# Fitting a minibinder to a Tsi6 family immunity protein

The target, a Tsi6 family immunity protein from Weeksellaceae: MNYKEVTTQKEYKNLLNELSVESKNFADKYPQVSIYKSIYNQINDIKNAISNNIRLSENEIYERYSIGAIAIKNFDCDQEIFGRKLQDVFGGLFEYWDMPEK

The starting 64-residue minibinder: MPAFLKRYRERMIKQYLYALKNHPDFSAFFGGSSSSSASIAEDFADFLERLDRFIESIYRRYYR

Predicted starting complex, target first:
Amino acid sequence: MNYKEVTTQKEYKNLLNELSVESKNFADKYPQVSIYKSIYNQINDIKNAISNNIRLSENEIYERYSIGAIAIKNFDCDQEIFGRKLQDVFGGLFEYWDMPEK
Amino acid sequence: MPAFLKRYRERMIKQYLYALKNHPDFSAFFGGSSSSSASIAEDFADFLERLDRFIESIYRRYYR
């Protein structure tokens, strides 16, 4: 039994697209809340890494991203789907290149 | 606790610690004027409590 709800590269990319839109909407609505812009920028950076076939090591993930920690600090990830999606992005990034494409 | 949840917990703790050092947006959440170790320790304890609550909710999902 796998923890993550995302099992394919296509599903992971769809999740990134969903979060890009959602985080931009939050950042536009609440410009004084810096975490939304930070989430938006990190989601897009992950999208760019994937589109450029950059296979990140675990240490590179820790050096470049804080999205899982931000989600834990700022959302009730059990109850809030936005926070849960951020956790799925974090967990799935370690496994992305081993996922089937579809 | 299952091994994959234990690994997930370790990864989250590592991300938190790296973010303290490396991500300006993350570190701004501690307030700009304080760098006391007591304040950081309180934030870390709160982070762990939130993380363990989330992990427990995932664990319960497996048995329900």
């Amino acid at each position: 039994m796998n923890y993550k709800e995302v099992t394919t590269q296509k599903e992971y990319k769809n999740l990134l697209n969903e979060l890009s839109v959602e985080s931009k909407n939050f950042a536009d609505k609440y410009p004084q809340v810096s975490i939304y812009k930070s989430i938006y920028n990190q989601i897009n950076d992950i999208k760019n890494a994937i589109s450029n076939n950059i296979r990140l090591s675990e240490n590179e993930i820790y050096e470049r991203y804080s999205i899982g920690a931000i989600a834990i600090k700022n959302f009730d990830c059990d109850q809030e789907i936005f926070g849960r999606k951020l956790q799925d992005v974090f967990g799935g990034l370690f496994e992305y290149w081993d996922m089937p494409e579809k | 606790m299952p091994a994959f949840l234990k690994r997930y917990r370790e990864r989250m703790i590592k991300q938190y610690l790296y973010a303290l050092k490396n991500h300006p947006d993350f570190s701004a959440f501690f307030g700009g004027s304080s760098s006391s170790s007591a304040s950081i320790a309180e934030d870390f304890a709160d982070f762990l409590e939130r993380l363990d609550r989330f992990i427990e909710s995932i664990y319960r999902r497996y048995y329900r």

## The site

The binder's first helix lies across target Y62, G68 and F90, near the acidic E58. Its second helix reaches target I35 and I70, and its third runs past target I72, K73 and R84.

Every structure and binding outcome here is computed, and none comes from an experiment. Each mutant is built on the best design so far and compared with it. Substituted positions always belong to the binder.

## Helix 1 and its neighbours

What does M12L do to a methionine resting on target G68, I72 and F90?

Prediction: affinity increases, and M12L is kept. Leucine touches the same residues, so its contacts don't explain the gain. A less flexible hydrophobic side chain may cost less to hold in place.

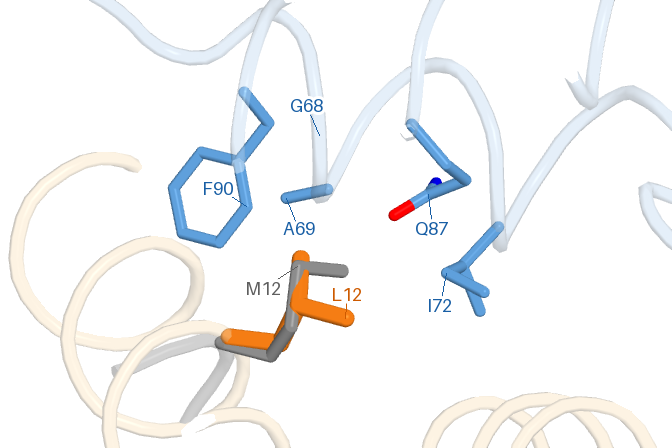
M12L beside target G68, I72 and F90, with the old side chain gray, the new one orange and target residues blue. Each close-up shows one of several predicted models, with close polar atoms joined by dashes; only those that persist from model to model count as bonds in the text.

How about Y18F+F26L, where Y18 lies against target Y62 and E63, and F26 against target K73?

Prediction: affinity holds about steady, so neither is adopted. F18 keeps its partners and adds target N59, while L26 only grazes the surface. The tyrosine hydroxyl appears dispensable.

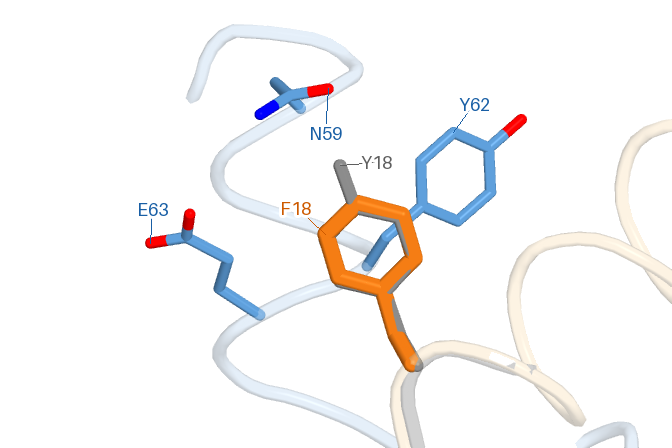
Y18F with target N59, Y62 and E63.

What if Y16W enlarges the ring that leans on target K73?

Prediction: there is little change in affinity, and tyrosine stays. Tryptophan merely brushes target A69, suggesting a peripheral position.

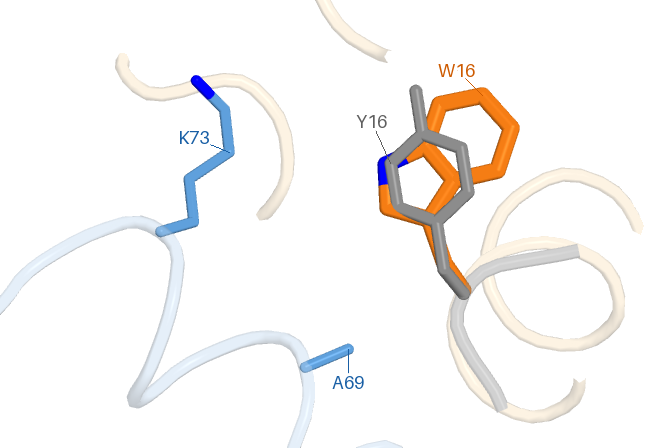
Y16W near target A69 and K73.

What comes of F4D+Y16E+L51D? F4 skims target Y3, Y16 meets target K73, and L51 sits on target I72.

Prediction: affinity decreases sharply, and no reliable complex emerges. Burying a carboxylate against target I72 is a plausible cause, though any of the new charges could contribute.

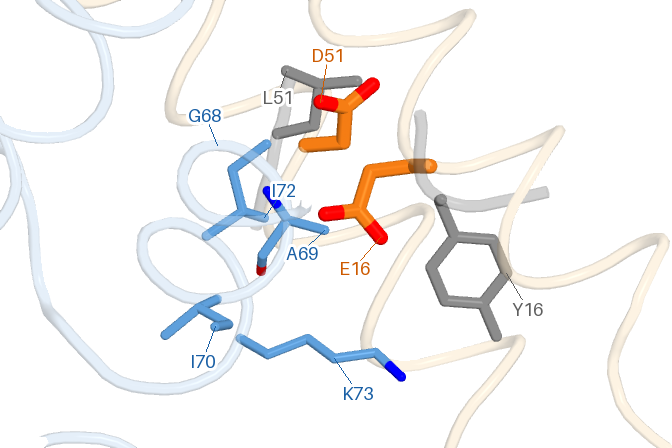
Y16E and L51D near target A69, I72 and K73.

## Around target Y3, E58 and F90

What happens with Y8L+I58L? Y8 hydrogen-bonds to target Q87 and contacts F90, while I58 just reaches target R84.

Prediction: affinity increases, making this the best design so far. L8 gives up the hydrogen bonds and nestles against target Y3 and F90, while L58 remains marginal. Hydrophobic fit may matter more here than polar bonds, but neither substitution is tested alone.

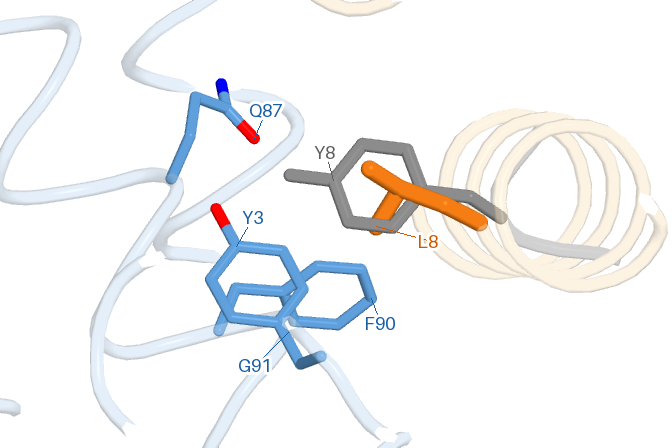
Y8L among target Y3, Q87 and F90.

How does L12N+S35I+R50M fare? L12 touches target G68, Q87 and F90, S35 has no regular partner, and R50 lies on target I72 and pairs with D76.

Prediction: a large decrease in affinity, with no dependable binding pose. A polar amide probably suits position 12's nonpolar surroundings poorly, and methionine cannot form a salt bridge.

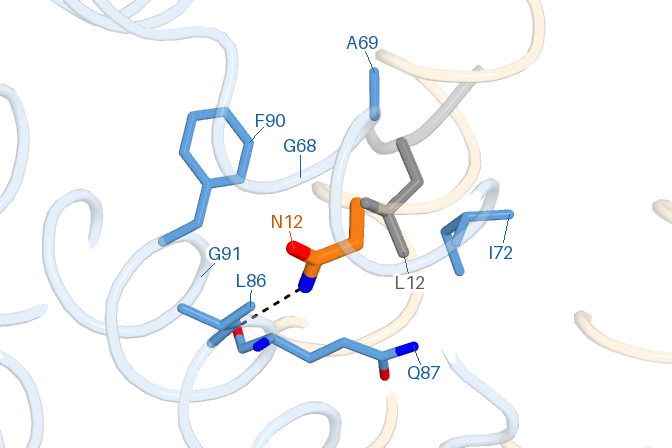
L12N beside target G68, Q87 and F90.

What does K14R do where lysine lies along target Y62?

Prediction: affinity is essentially unchanged, and the substitution is set aside. Arginine adds a hydrogen bond to target N59, perhaps offset by binder R53 losing its salt bridge to target D76.

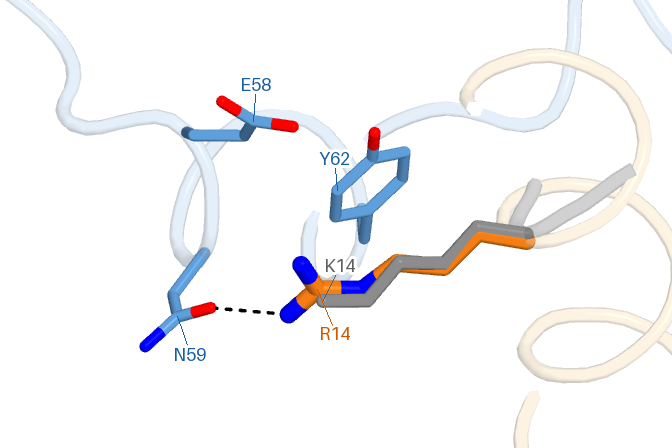
K14R with target E58, N59 and Y62.

And E10R, which reverses the charge of a residue with no lasting target contact?

Prediction: affinity decreases. R10 forms a salt bridge with target E58, but binder Q15 and H23 lose contacts with target Y62. The new ion pair may pull the helix from a better position.

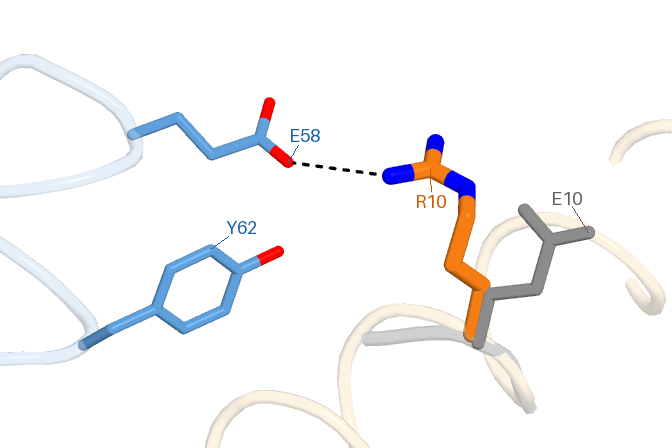
E10R near target E58 and Y62.

What about F4P+K14R+R50K? F4 now has no stable contact, K14 rests on target Y62, and R50 meets target I72 and D76.

Prediction: affinity increases, and all three are carried forward. P4 settles against target M1 and Y3, and R14 bonds to target E58 and N59. K50 trades the D76 salt bridge for a hydrogen bond to the target's K73 backbone. Since K14R alone was neutral, the gain probably involves the other substitutions or the combination.

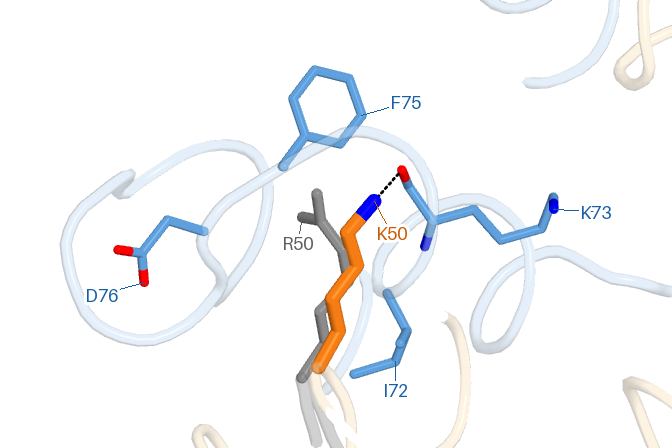
R50K beside target I72, K73 and D76.

What follows from R7Q+L8M+R11P? R7 grazes target M1, L8 contacts target Y3 and F90, and R11 pairs with target E58 while lying across F90 and F94.

Prediction: affinity decreases steeply. All three new residues make little or no contact, and binder R14 loses its polar partners. Proline likely distorts the helix as well as removing a salt bridge.

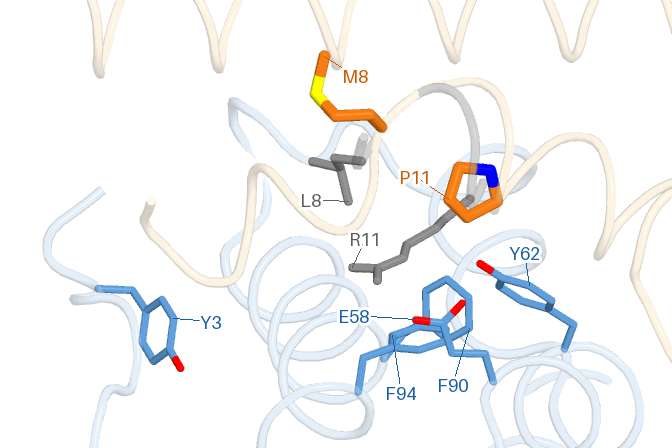
R11P and L8M near target Y3, E58, F90 and F94.

Does K6R matter, at a position with no consistent target partner?

Prediction: affinity stays about level, and lysine remains. Arginine finds no partner either, as expected for a side chain outside the interface.

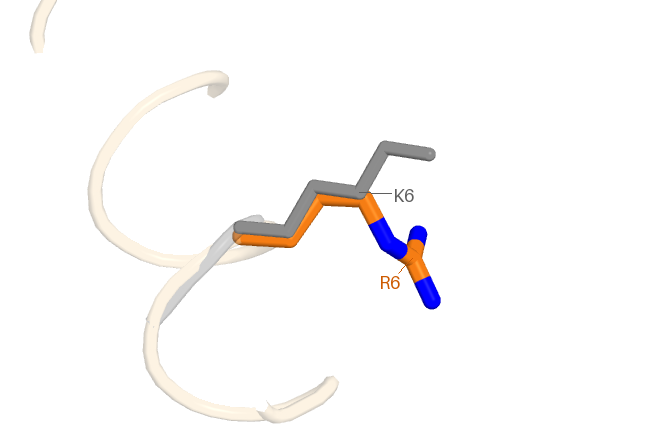
K6R, with no target residue close enough to draw.

## The ridge around target A69 and I72

What is the effect of F29I+F47L+F54I? F29 covers target S34, I35 and I70; F47 covers target A69, I72 and K73; and F54 spans target I72, C77, R84 and Q87.

Prediction: a large decrease in affinity. I29 retains only target I35, L47 only I72, and I54 only C77 and Q87. The smaller side chains seem unable to cover as much surface as the rings.

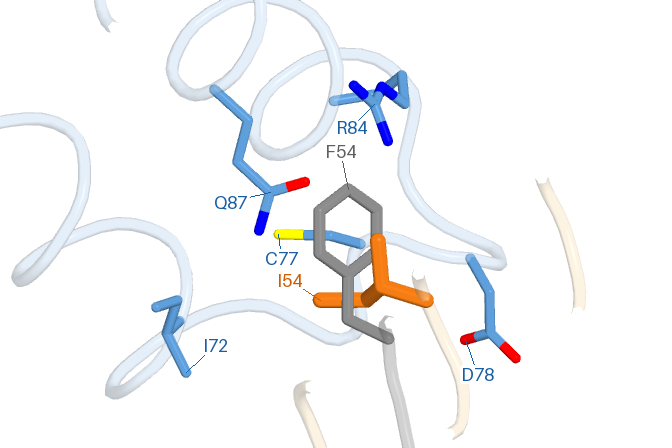
F54I among target I72, C77, R84 and Q87.

How does F29H+F54M+R61Y compare? Alongside two of those rings, it replaces R61, which pairs with target D78 but sits near the like-charged R84.

Prediction: affinity decreases. H29 scarcely reaches the target, M54 loses target R84, and Y61 has no steady partner. Thinner packing and the missing salt bridge may both contribute.

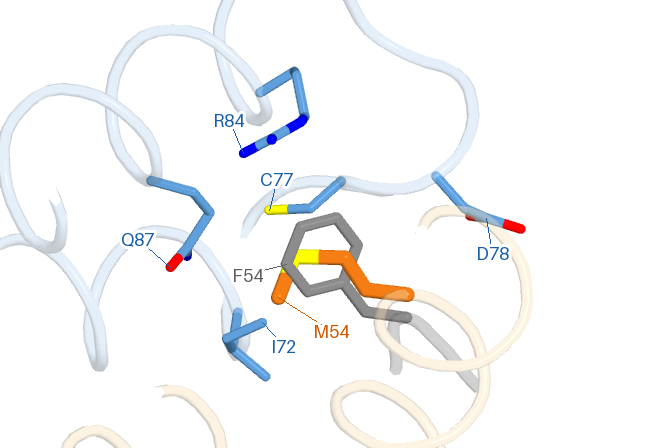
F54M with target I72, C77, R84 and Q87.

What about Q15S+L20A? Q15 hydrogen-bonds to the target backbone at Y65, G68 and A69 and touches Y62, S66 and F90, whereas L20 makes no regular contact.

Prediction: affinity decreases here too. Serine keeps only the bond to target A69 and contact with F90, and A20 stays uninvolved. Serine is probably too short to replace glutamine's network.

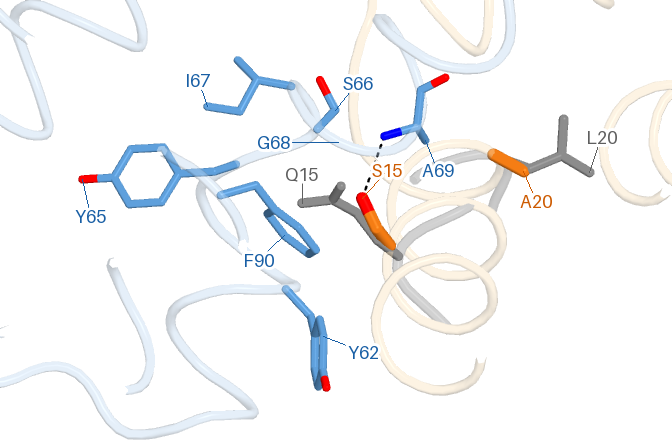
Q15S and L20A, with target Y65, G68, A69 and F90.

What does F47Y+L51Y+R61Q do? F47 rests on target A69, I72 and K73, L51 on target I72, and R61 pairs with target D78.

Prediction: affinity decreases greatly. The tyrosines keep the old contacts, and Q61 swaps the salt bridge for a hydrogen bond to target R84. Binder L8, L12 and R14 all lose contacts, so the added bulk may be shifting helix 1.

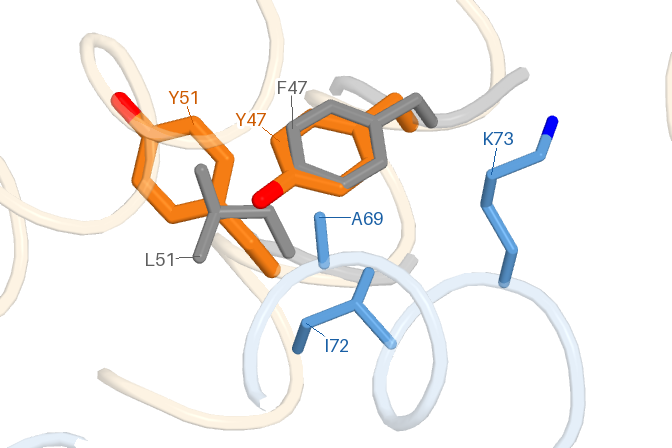
F47Y and L51Y against target A69, I72 and K73.

What if F54Y adds a hydroxyl to the ring spanning target I72, C77, R84 and Q87?

Prediction: affinity hardly moves, and phenylalanine stays. Tyrosine preserves those contacts and adds target D78. This partly polar patch seems to accept either ring.

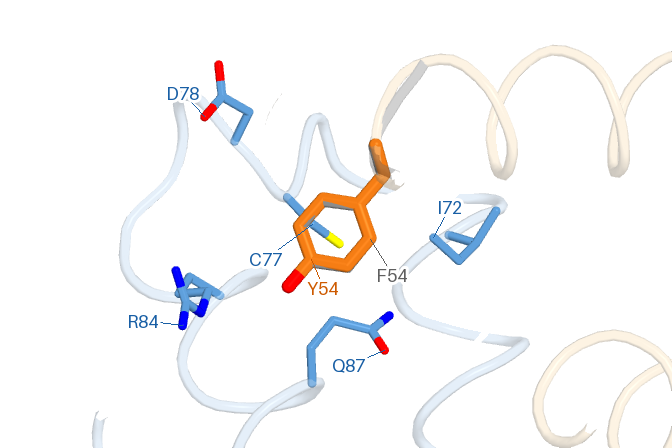
F54Y with target I72, C77, D78, R84 and Q87.

## Helix 1 along target Y62 and G68

What happens with Q15M+Y18G+L51F? Q15 bonds to the target backbone, Y18 lies on target Y62 and E63, and L51 on target I72.

Prediction: affinity decreases drastically, leaving no trustworthy pose. Methionine cannot reproduce the amide's bonds, glycine removes a ring and may loosen the helix, and phenylalanine may crowd position 51. Their shares cannot be separated.

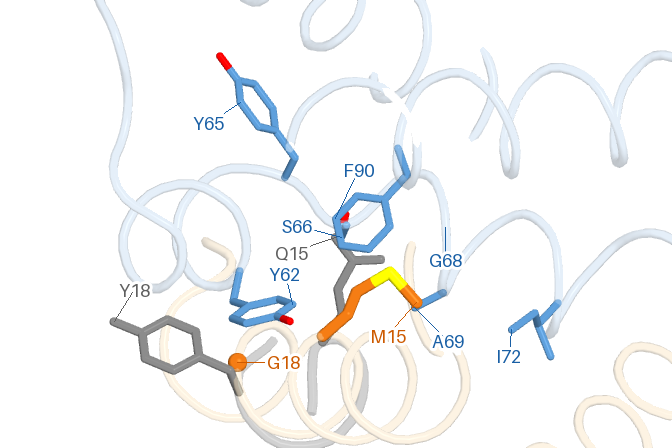
Q15M and Y18G near target Y62, Y65, G68 and A69.

And R14G+Q15A, where R14 engages target E58, N59 and Y62, and Q15 bonds to the target backbone at Y65, G68 and A69?

Prediction: affinity decreases. G14 only skims target Y62, A15 retains only target F90, and binder H23 loses its hydrogen bonds to the target backbone. The missing polar network is the likely cause.

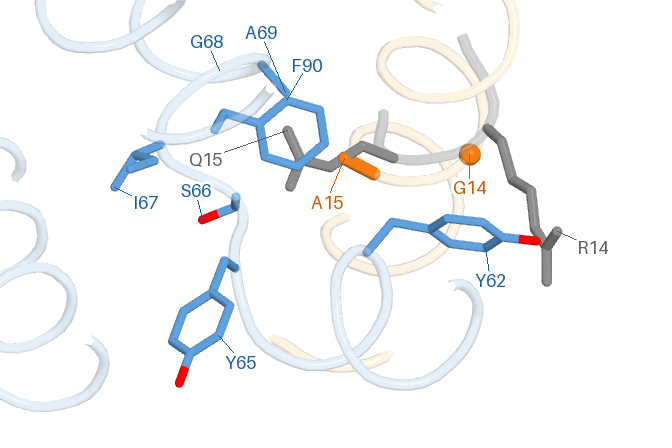
Q15A and R14G beside target Y62, Y65, A69 and F90.

What comes of L12S+R61H, with L12 against target G68, Q87 and F90, and R61 paired with target D78?

Prediction: a large decrease in affinity, and the binder cannot be placed with confidence. As with asparagine, a polar residue at position 12 is the likely culprit, although histidine may also forfeit the salt bridge.

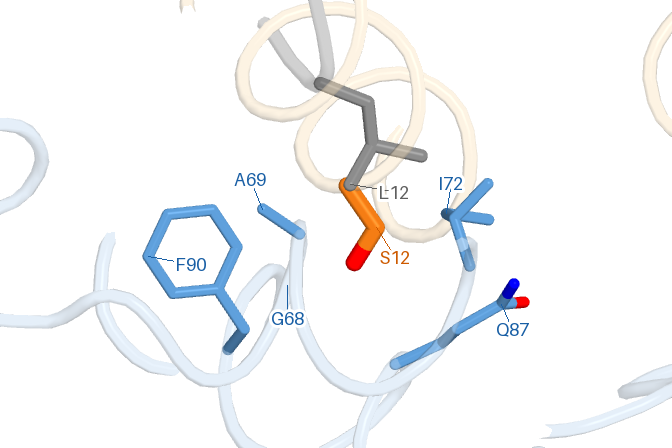
L12S near target G68, Q87 and F90.

## The whole interface

The best design overall carries F4P+Y8L+M12L+K14R+R50K+I58L. Its predicted affinity is far higher than that of the start, and its interface is modelled with confidence.

Its sequence: MPAPLKRLRERLIRQYLYALKNHPDFSAFFGGSSSSSASIAEDFADFLEKLDRFIESLYRRYYR

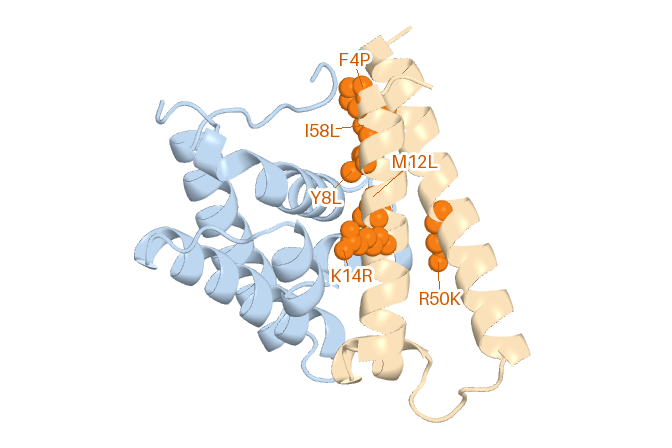
The final complex, with the target pale blue, the binder pale orange and side chains that differ from the start as orange spheres.

## What this target wants

On helix 1, the predictions favor leucines at binder positions 8 and 12 against target F90, and glutamine at 15 to bond with the target backbone. Arginines at 11 and 14 pair with target E58, while tyrosine or phenylalanine at 18 covers target Y62.

On helices 2 and 3, they favor phenylalanine at 29 and 47, leucine at 51 beside target I72, and phenylalanine or tyrosine at 54. Arginine at 61 supplies a partner for target D78. Positions 6 and 16 tolerate the conservative swaps tried.

The predictions disfavor polar residues at 12, proline at 11, short side chains at 15, charge or extra bulk at 51, and replacing the rings at 29, 47 and 54 with smaller groups. Most of those warnings come from combined substitutions, so they are inferences. E10R stands on its own, and shows that adding a salt bridge can still lower predicted affinity.